# A Nanobody Against the Helical Face of LsrG

A tyrosine projects from a helix of LsrG, a bacterial protein that modifies the signal autoinducer-2. Its ring is the landmark of a site that continues past small alanines and a leucine into a loop. Every structure and change in binding described here was predicted by computation, and none was measured.

The target: MYVVLVKFRARTEFAERFRALVYEQAANSLGREAACRRFDVAFDPNNGAAYLLYEVYDDRAAFDAHLQTEHFKVFDAAVRDGIESKEVSCWELADGNPR

The starting nanobody: DVQLVESGGGLVQAGGSLRLSCAASGFTFSDNAMYWGRQAPGKGREWVSGINADGGGAAYASSVKGRFTISRDNAKNTLYLQMNNLKPEDTALYYCVKREVILNPGRGLILVFDYWGQGTQVTVSS

Predicted structure:
Amino acid sequence: MYVVLVKFRARTEFAERFRALVYEQAANSLGREAACRRFDVAFDPNNGAAYLLYEVYDDRAAFDAHLQTEHFKVFDAAVRDGIESKEVSCWELADGNPR
Amino acid sequence: DVQLVESGGGLVQAGGSLRLSCAASGFTFSDNAMYWGRQAPGKGREWVSGINADGGGAAYASSVKGRFTISRDNAKNTLYLQMNNLKPEDTALYYCVKREVILNPGRGLILVFDYWGQGTQVTVSS
Repeated sequence: MYVVLVKFRARTEFAERFRALVYEQAANSLGREAACRRFDVAFDPNNGAAYLLYEVYDDRAAFDAHLQTEHFKVFDAAVRDGIESKEVSCWELADGNPR
Repeated sequence: DVQLVESGGGLVQAGGSLRLSCAASGFTFSDNAMYWGRQAPGKGREWVSGINADGGGAAYASSVKGRFTISRDNAKNTLYLQMNNLKPEDTALYYCVKREVILNPGRGLILVFDYWGQGTQVTVSS
């Protein structure tokens, strides 16, 4: 399985809007993409503008397809001007790891 | 109310083919990924195949890859499974499955669970 970690820092004035958008994106990926196995939204309890997304897809091709969905493109455009930073790292999950 | 109604099961000899259908209602079908699951006698439920809401991104369990084809017709709210080269180990109750995602951003809540239909029996004789 293919693991994607995304770290966001939203601008302070955008933080509440970002929260709504990122939860909506999680729901869209989980509901619309058969190969999206997990999409966790985590937040920093000491910084309300900082988020970690833990995403699991069947394989790299499933993640590439995720990037081409209309719901992803809408989310990406909606947050672009309201975020300070976005960091993405991609990992392979070893076979047989429990979830 | 979500309704998933499977059909097209039956008795077939090994090497044969069947096409399963699932009629869906009570939700926006074209907004939802859809899945097939199955339960063999005395076994737990297992995932068989899935397809994205738009009809792309088909995925298969290794045991059926190359033999089964998932498809959907969003205009008819119908999910399909073409099963070719059937084997006795494919004998199972086959289910149409929908993932439900309930979102409440104000409460920081994402709930995920699956709706399963009543199933259609596939029996493969040797």

Numbering is sequential along each chain, without an antibody scheme. At the outset, the nanobody's CDR3 lay along the target helix from Tyr23 to Leu30, while CDR1 and CDR2 met target residues Gly31 to Ala34. Each mutant was compared with its parent, the best design up to that point.

## 1. Position 108

Proline in place of Gly108, in CDR3, left predicted binding about level. Glycine had only grazed the target's Tyr23, and proline rested against it, but the added contact brought no evident benefit. The parent was kept.

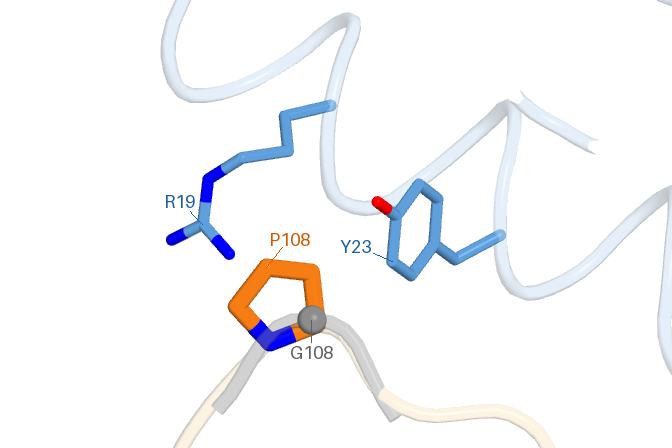
Proline in place of Gly108 near target Arg19 and Tyr23, with old side chains gray, new ones orange and target residues blue. Each close-up shows one of several predicted models, with close polar atoms joined by dashes; the text goes by what most predictions agree on, which may be fewer bonds.

## 2. Positions 50, 52 and 105

With threonine in place of Gly50, phenylalanine for Asn52 and glycine for Pro105, the mutant was expected to be a far weaker binder. No reliable complex emerged. Asn52 in CDR2 had hydrogen-bonded to the backbone of target Ala34, which a phenyl ring cannot do, though any of the changes could have been responsible.

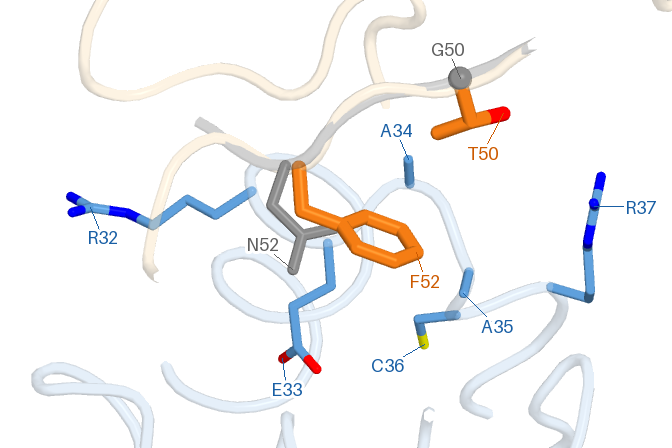
Phe52 and Thr50, laid onto the parent's pose, beside target Arg32 to Arg37.

## 3. Positions 32, 33 and 52

Serine in place of Asn32, proline for Ala33 and tyrosine for Asn52 came out far behind in the prediction, with no dependable pose. Ala33 in CDR1 had shared a backbone hydrogen bond with target Gly31. Proline, lacking an amide hydrogen, may have disrupted that pairing, and tyrosine may have crowded the target loop.

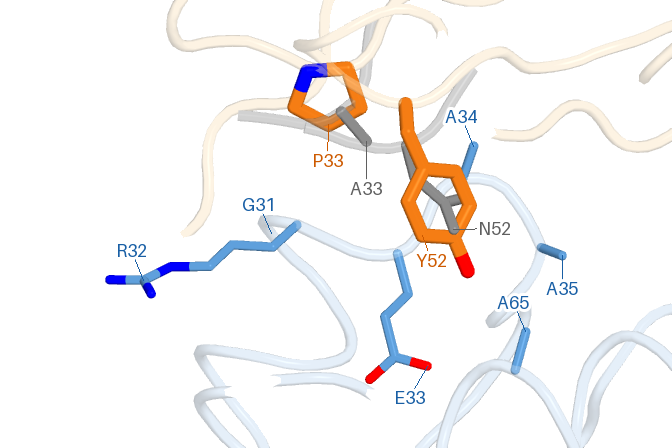
Pro33 and Tyr52 with target Gly31 to Ala35.

## 4. Positions 31, 32, 35 and 105

Glutamine in place of Asp31, serine for Asn32, histidine for Tyr35 and tryptophan for Pro105 together made little predicted difference. Gln31 lost the salt bridge to target Arg32, while His35 still met target Ala34. In CDR3, Trp105 kept the contact with target Tyr23, reached Ala20 and hydrogen-bonded through its backbone to Arg19. Gains and losses may have cancelled, and the parent stayed.

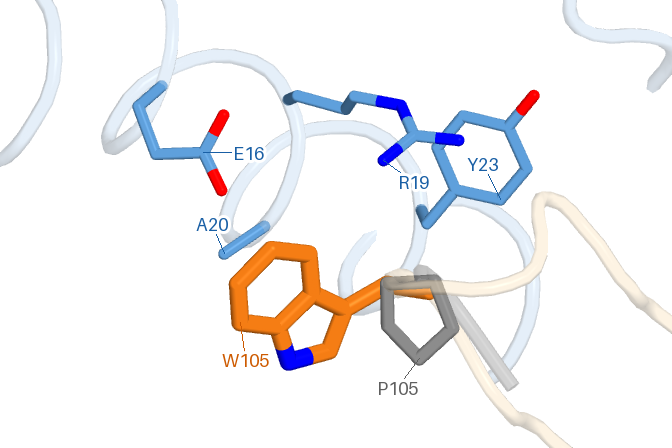
Tryptophan in place of Pro105 among target Glu16, Arg19, Ala20 and Tyr23.

## 5. Position 105

Leucine in place of Pro105, on its own, was predicted to strengthen binding. Proline had lain against target Tyr23 alone. Leucine covered Ala20 as well, and its backbone formed a hydrogen bond with target Arg19. A longer nonpolar side chain and a freer backbone probably suited this stretch of helix. This mutant became the parent.

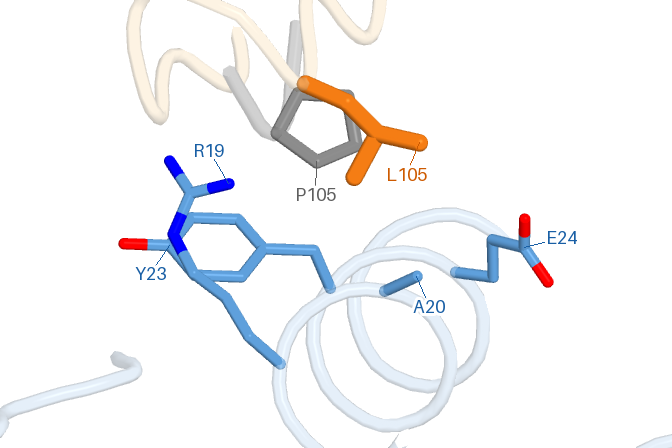
Leucine in place of Pro105 with target Arg19, Ala20, Tyr23 and Glu24.

## 6. Positions 100, 106 and 110

The CDR3 mutant with glutamine in place of Glu100, arginine for Gly106 and leucine for Ile110 drew level with its parent by the score. Position 110 exchanged target Tyr23 for Ala27 and Leu30, one nonpolar contact patch for another. The other two positions remained marginal to the interface, and nothing was carried forward.

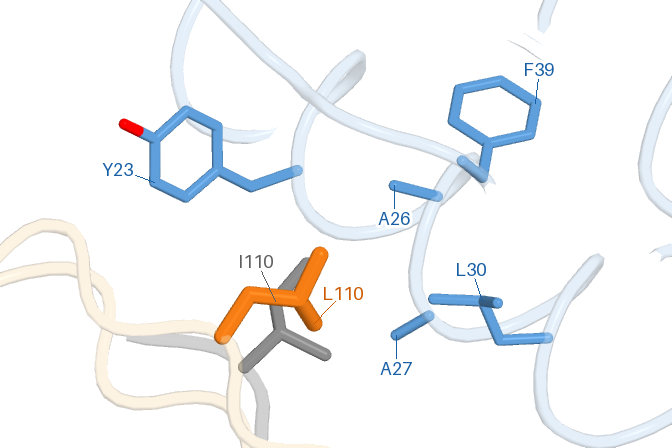
Leucine in place of Ile110 near target Tyr23, Ala27 and Leu30.

## 7. Positions 99, 103 and 112

Serine in place of Arg99, phenylalanine for Leu103 and leucine for Val112 were predicted to diminish binding sharply. The complex could not be modelled with confidence. Arg99 had hydrogen-bonded to the backbone of target Cys36, probably beyond serine's reach. Leu103 had fitted against target Tyr23, Glu24 and Ala27, where a rigid ring might sit less easily.

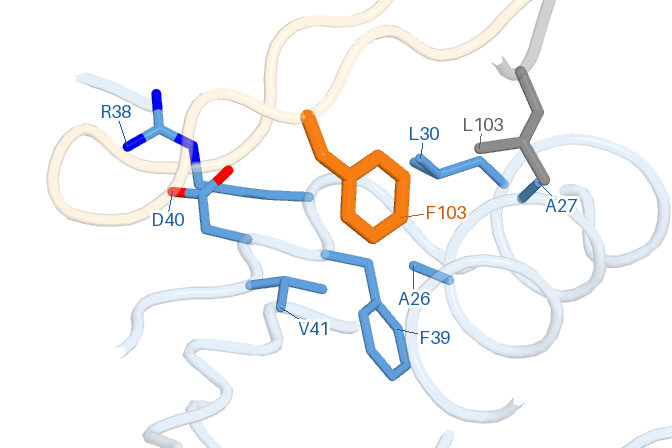
Phe103, laid onto the parent's pose, with target Ala26, Ala27, Leu30 and Arg38 to Val41.

## 8. Position 108

Proline in place of Gly108, now alongside Leu105, again left predicted binding essentially unchanged. Glancing contacts with target Arg19 and Tyr23 gave way to firmer contact with the tyrosine. The position seemed to tolerate a rigid ring, but the parent was retained.

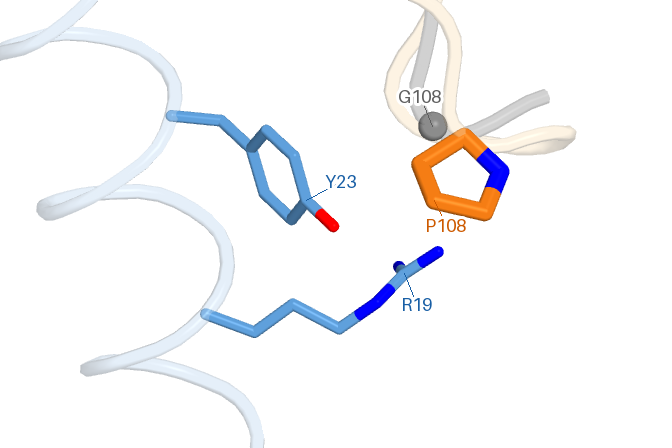
Proline in place of Gly108 beside target Arg19 and Tyr23.

## 9. Positions 31, 35, 99 and 106

Proline in place of Asp31, aspartate for Tyr35, threonine for Arg99 and arginine for Gly106 gave a mutant far inferior by the score. Its placement was uncertain. The changes removed the side chains that had bound target Arg32 and the Cys36 backbone, and put a charge where Tyr35 had covered target Ala34. Their separate costs could not be resolved.

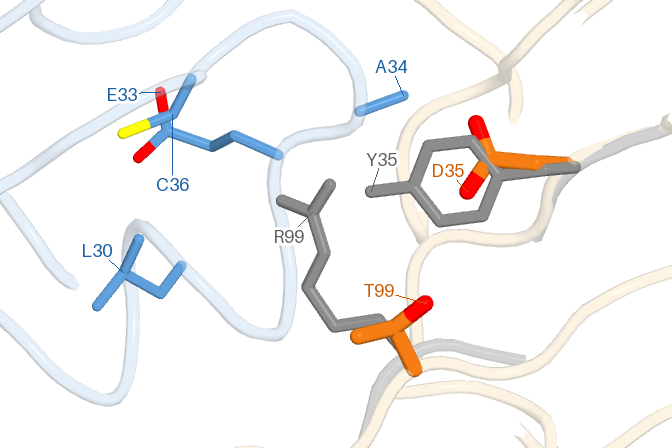
Thr99 and Asp35 with target Leu30, Glu33, Ala34 and Cys36.

## 10. Positions 33, 52, 106 and 108

Asparagine in place of Ala33, glutamine for Asn52, leucine for Gly106 and serine for Gly108 were predicted to weaken binding greatly. Asn33 still bonded to target Gly31 but lost alanine's packing, and Gln52 lost the hydrogen bond to target Ala34. Both Asp31 and Ala53 also lost their bonds to target Arg32.

New contacts, including a hydrogen bond from Ser108 to target Arg19 and a salt bridge from Lys65 to target Asp59, did not compensate. Longer side chains at 33 and 52 may have displaced the nanobody from the target loop.

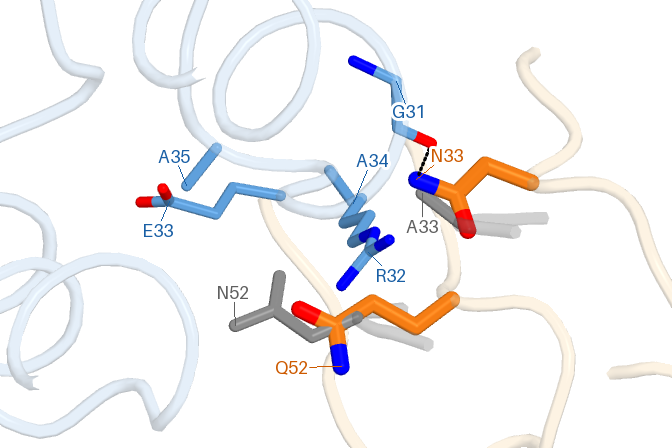
Asn33 and Gln52 against target Gly31 to Ala35.

## 11. Positions 33, 99 and 107

With glycine in place of Ala33 and lysine for both Arg99 and Arg107, the mutant was expected to be a weaker binder. Gly33 kept the backbone bond to target Gly31 but no longer packed against Arg32, Glu33 and Ala34. Lys99 bonded to the target backbone at Leu30, Glu33 and Cys36, and position 107 stayed peripheral. The missing methyl group was therefore a plausible, though unproven, cause.

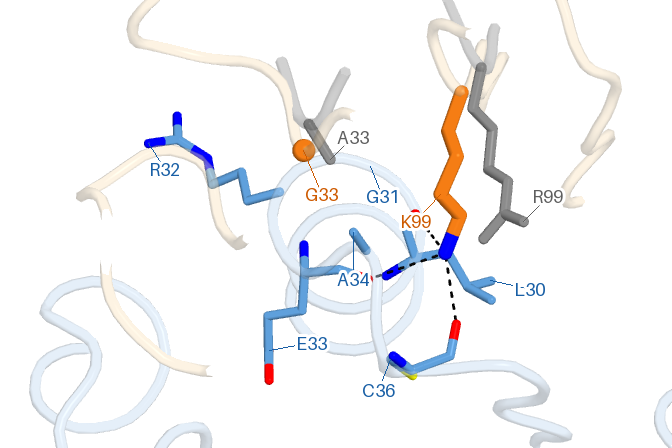
Gly33 and Lys99 with target Leu30 to Ala34 and Cys36.

## 12. Positions 33, 106 and 109

Arginine in place of Ala33, methionine for Gly106 and histidine for Leu109 fell far behind in the prediction, yielding no trustworthy pose. Positions 106 and 109 had only brushed the target. Suspicion therefore fell on arginine, long and charged, in a space where alanine had fitted closely.

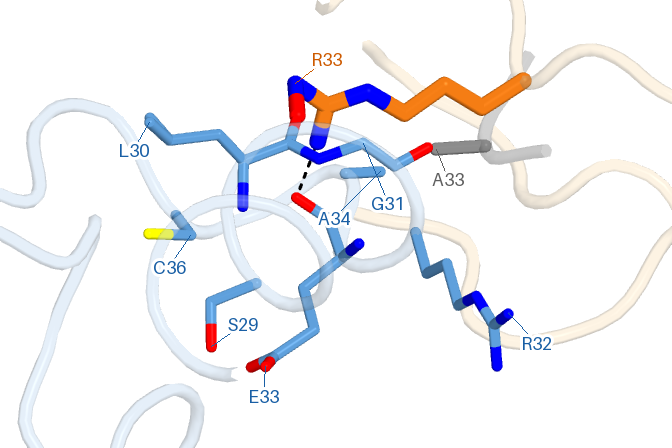
Arginine in place of Ala33 near target Ser29 to Ala34 and Cys36.

## 13. Positions 100, 101, 105 and 108

Methionine in place of Glu100, isoleucine for Val101, valine for Leu105 and proline for Gly108 were predicted to weaken binding severely. No convincing pose was found. Shorter, β-branched valine may have failed to reproduce the contacts of Leu105 with target Ala20 and Tyr23, but the parent's contacts did not explain so large a loss.

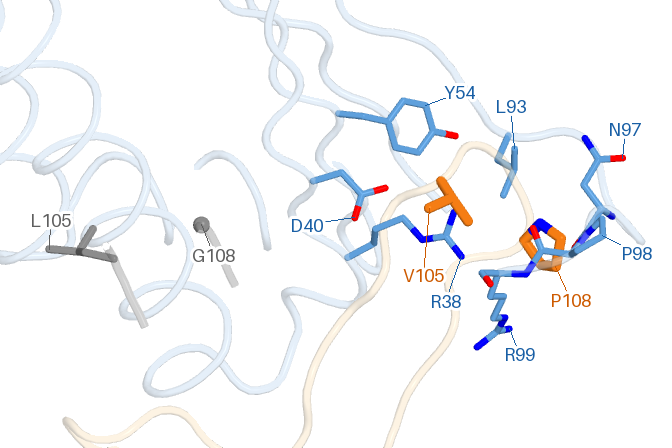
Val105 and Pro108, laid onto the parent's pose, with target residues including Arg38, Asp40 and Tyr54.

## 14. Positions 52, 108 and 110

Aspartate in place of Asn52, proline for Gly108 and leucine for Ile110 were predicted to boost binding. Asp52, about the size of asparagine, preserved the hydrogen bond to target Ala34. Pro108 reached target Phe43 as well as Tyr23, and Leu110 moved onto target Ala27 and Leu30. Nearby, Val112 gained contact with target Leu30, while Leu103 left Ala27.

Pro108 and Leu110 had each appeared in level mutants, so the gain might have come from their combination or from Asp52. All three changes were carried forward.

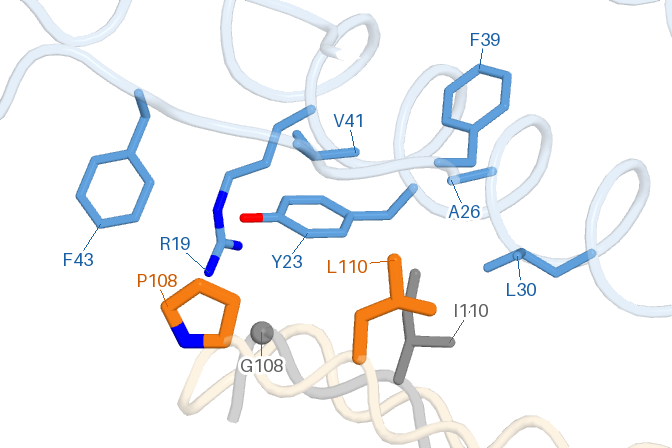
Leu110 and Pro108 with target residues including Tyr23, Leu30 and Phe43.

## 15. Positions 100, 101, 106 and 113

The mutant with methionine in place of Glu100, isoleucine for Val101, arginine for Gly106 and tyrosine for Phe113 was superior by the score. Ile101 covered target Ala27 and Leu30 as valine had, perhaps more fully. The other three residues made little or no contact, and Val112 lost its contact with target Leu30, so the interface offered no clear explanation. This became the parent.

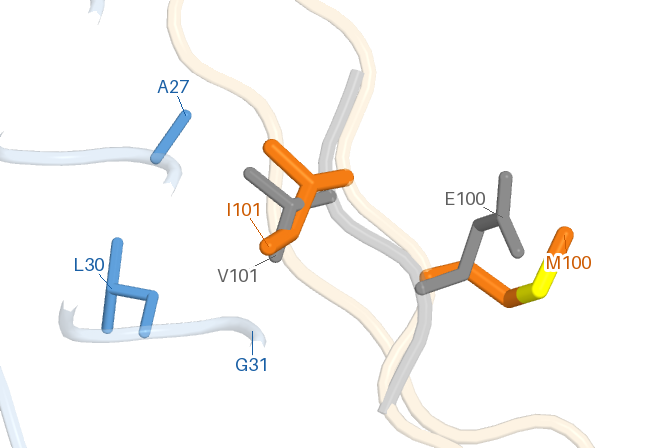
Ile101 and Met100 near target Ala27, Leu30 and Gly31.

## 16. Positions 31, 50, 51 and 103

Arginine in place of both Asp31 and Leu103, aspartate for Gly50 and tyrosine for Ile51 produced what was expected to be a much weaker binder. It had no reliable pose. Arg31 would have faced a like charge in target Arg32, and Arg103 replaced a nonpolar partner of target Tyr23. Either could have contributed, as could the added bulk in CDR2.

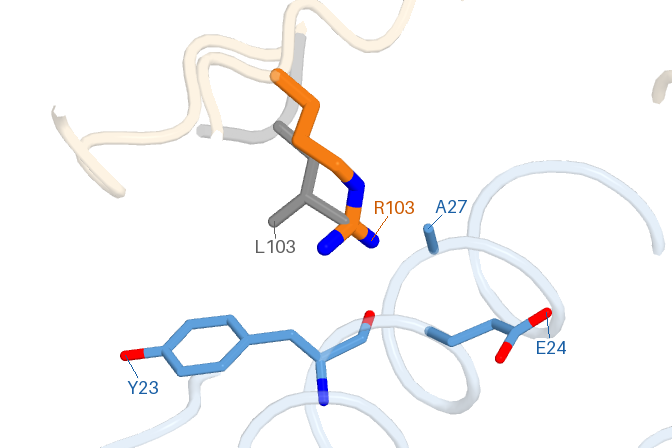
Arg103, laid onto the parent's pose, beside target Tyr23, Glu24 and Ala27.

## 17. Position 35

Phenylalanine in place of Tyr35 had no appreciable effect on predicted binding. Both rings rested on target Ala34, suggesting that the hydroxyl was dispensable. The parent was kept.

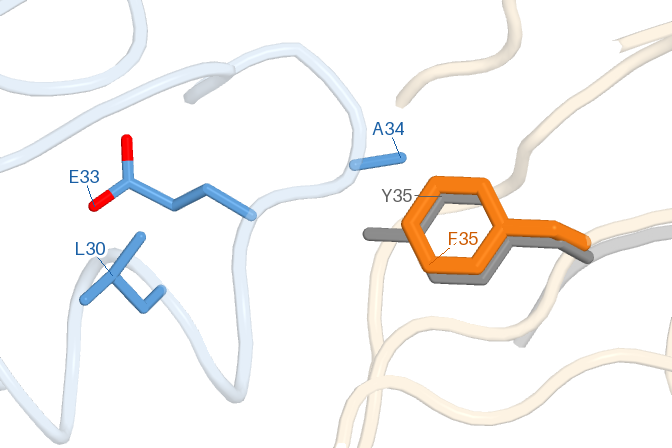
Phenylalanine in place of Tyr35 with target Leu30, Glu33 and Ala34.

## What the site favored

The best design was mutant 15, which combined the changes of mutants 5, 14 and 15. It came out far ahead of the start in the prediction, with a confidently modelled interface.

Its sequence: DVQLVESGGGLVQAGGSLRLSCAASGFTFSDNAMYWGRQAPGKGREWVSGIDADGGGAAYASSVKGRFTISRDNAKNTLYLQMNNLKPEDTALYYCVKRMIILNLRRPLLLVYDYWGQGTQVTVSS

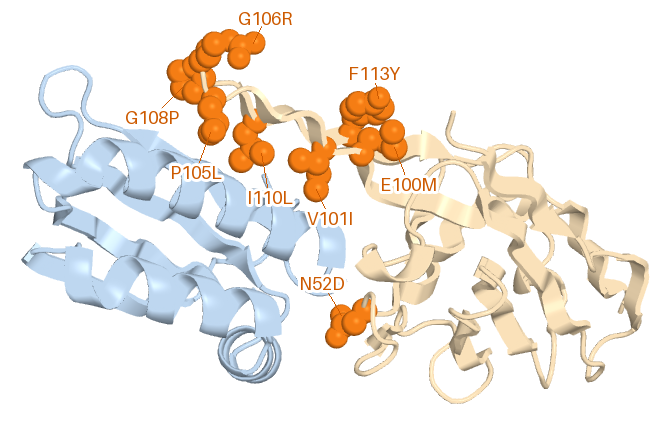
The final complex, with the target pale blue, the nanobody pale orange and the changed side chains as orange spheres.

Along the target helix, the predictions favored medium-sized nonpolar side chains. The nanobody's Leu103, Leu105, Pro108 and Leu110 gathered around target Tyr23, while Ile101 covered target Ala27 and Leu30. Only Leu105 showed a predicted benefit in isolation.

At the target loop, they favored a close fit and hydrogen bonds to the backbone. That meant alanine at nanobody position 33, aspartate or asparagine at 52, and the long, positive Arg99. An aromatic ring at 35 covered target Ala34, Ala53 paired with the backbone of target Arg32, and Asp31 complemented that arginine's charge, although glutamine was tolerated in one combination.

The changes to avoid, all inferred from mutants with several changes, were any departure from alanine at 33, larger residues at 52, short ones at 99, and a positive charge at 31 or 103.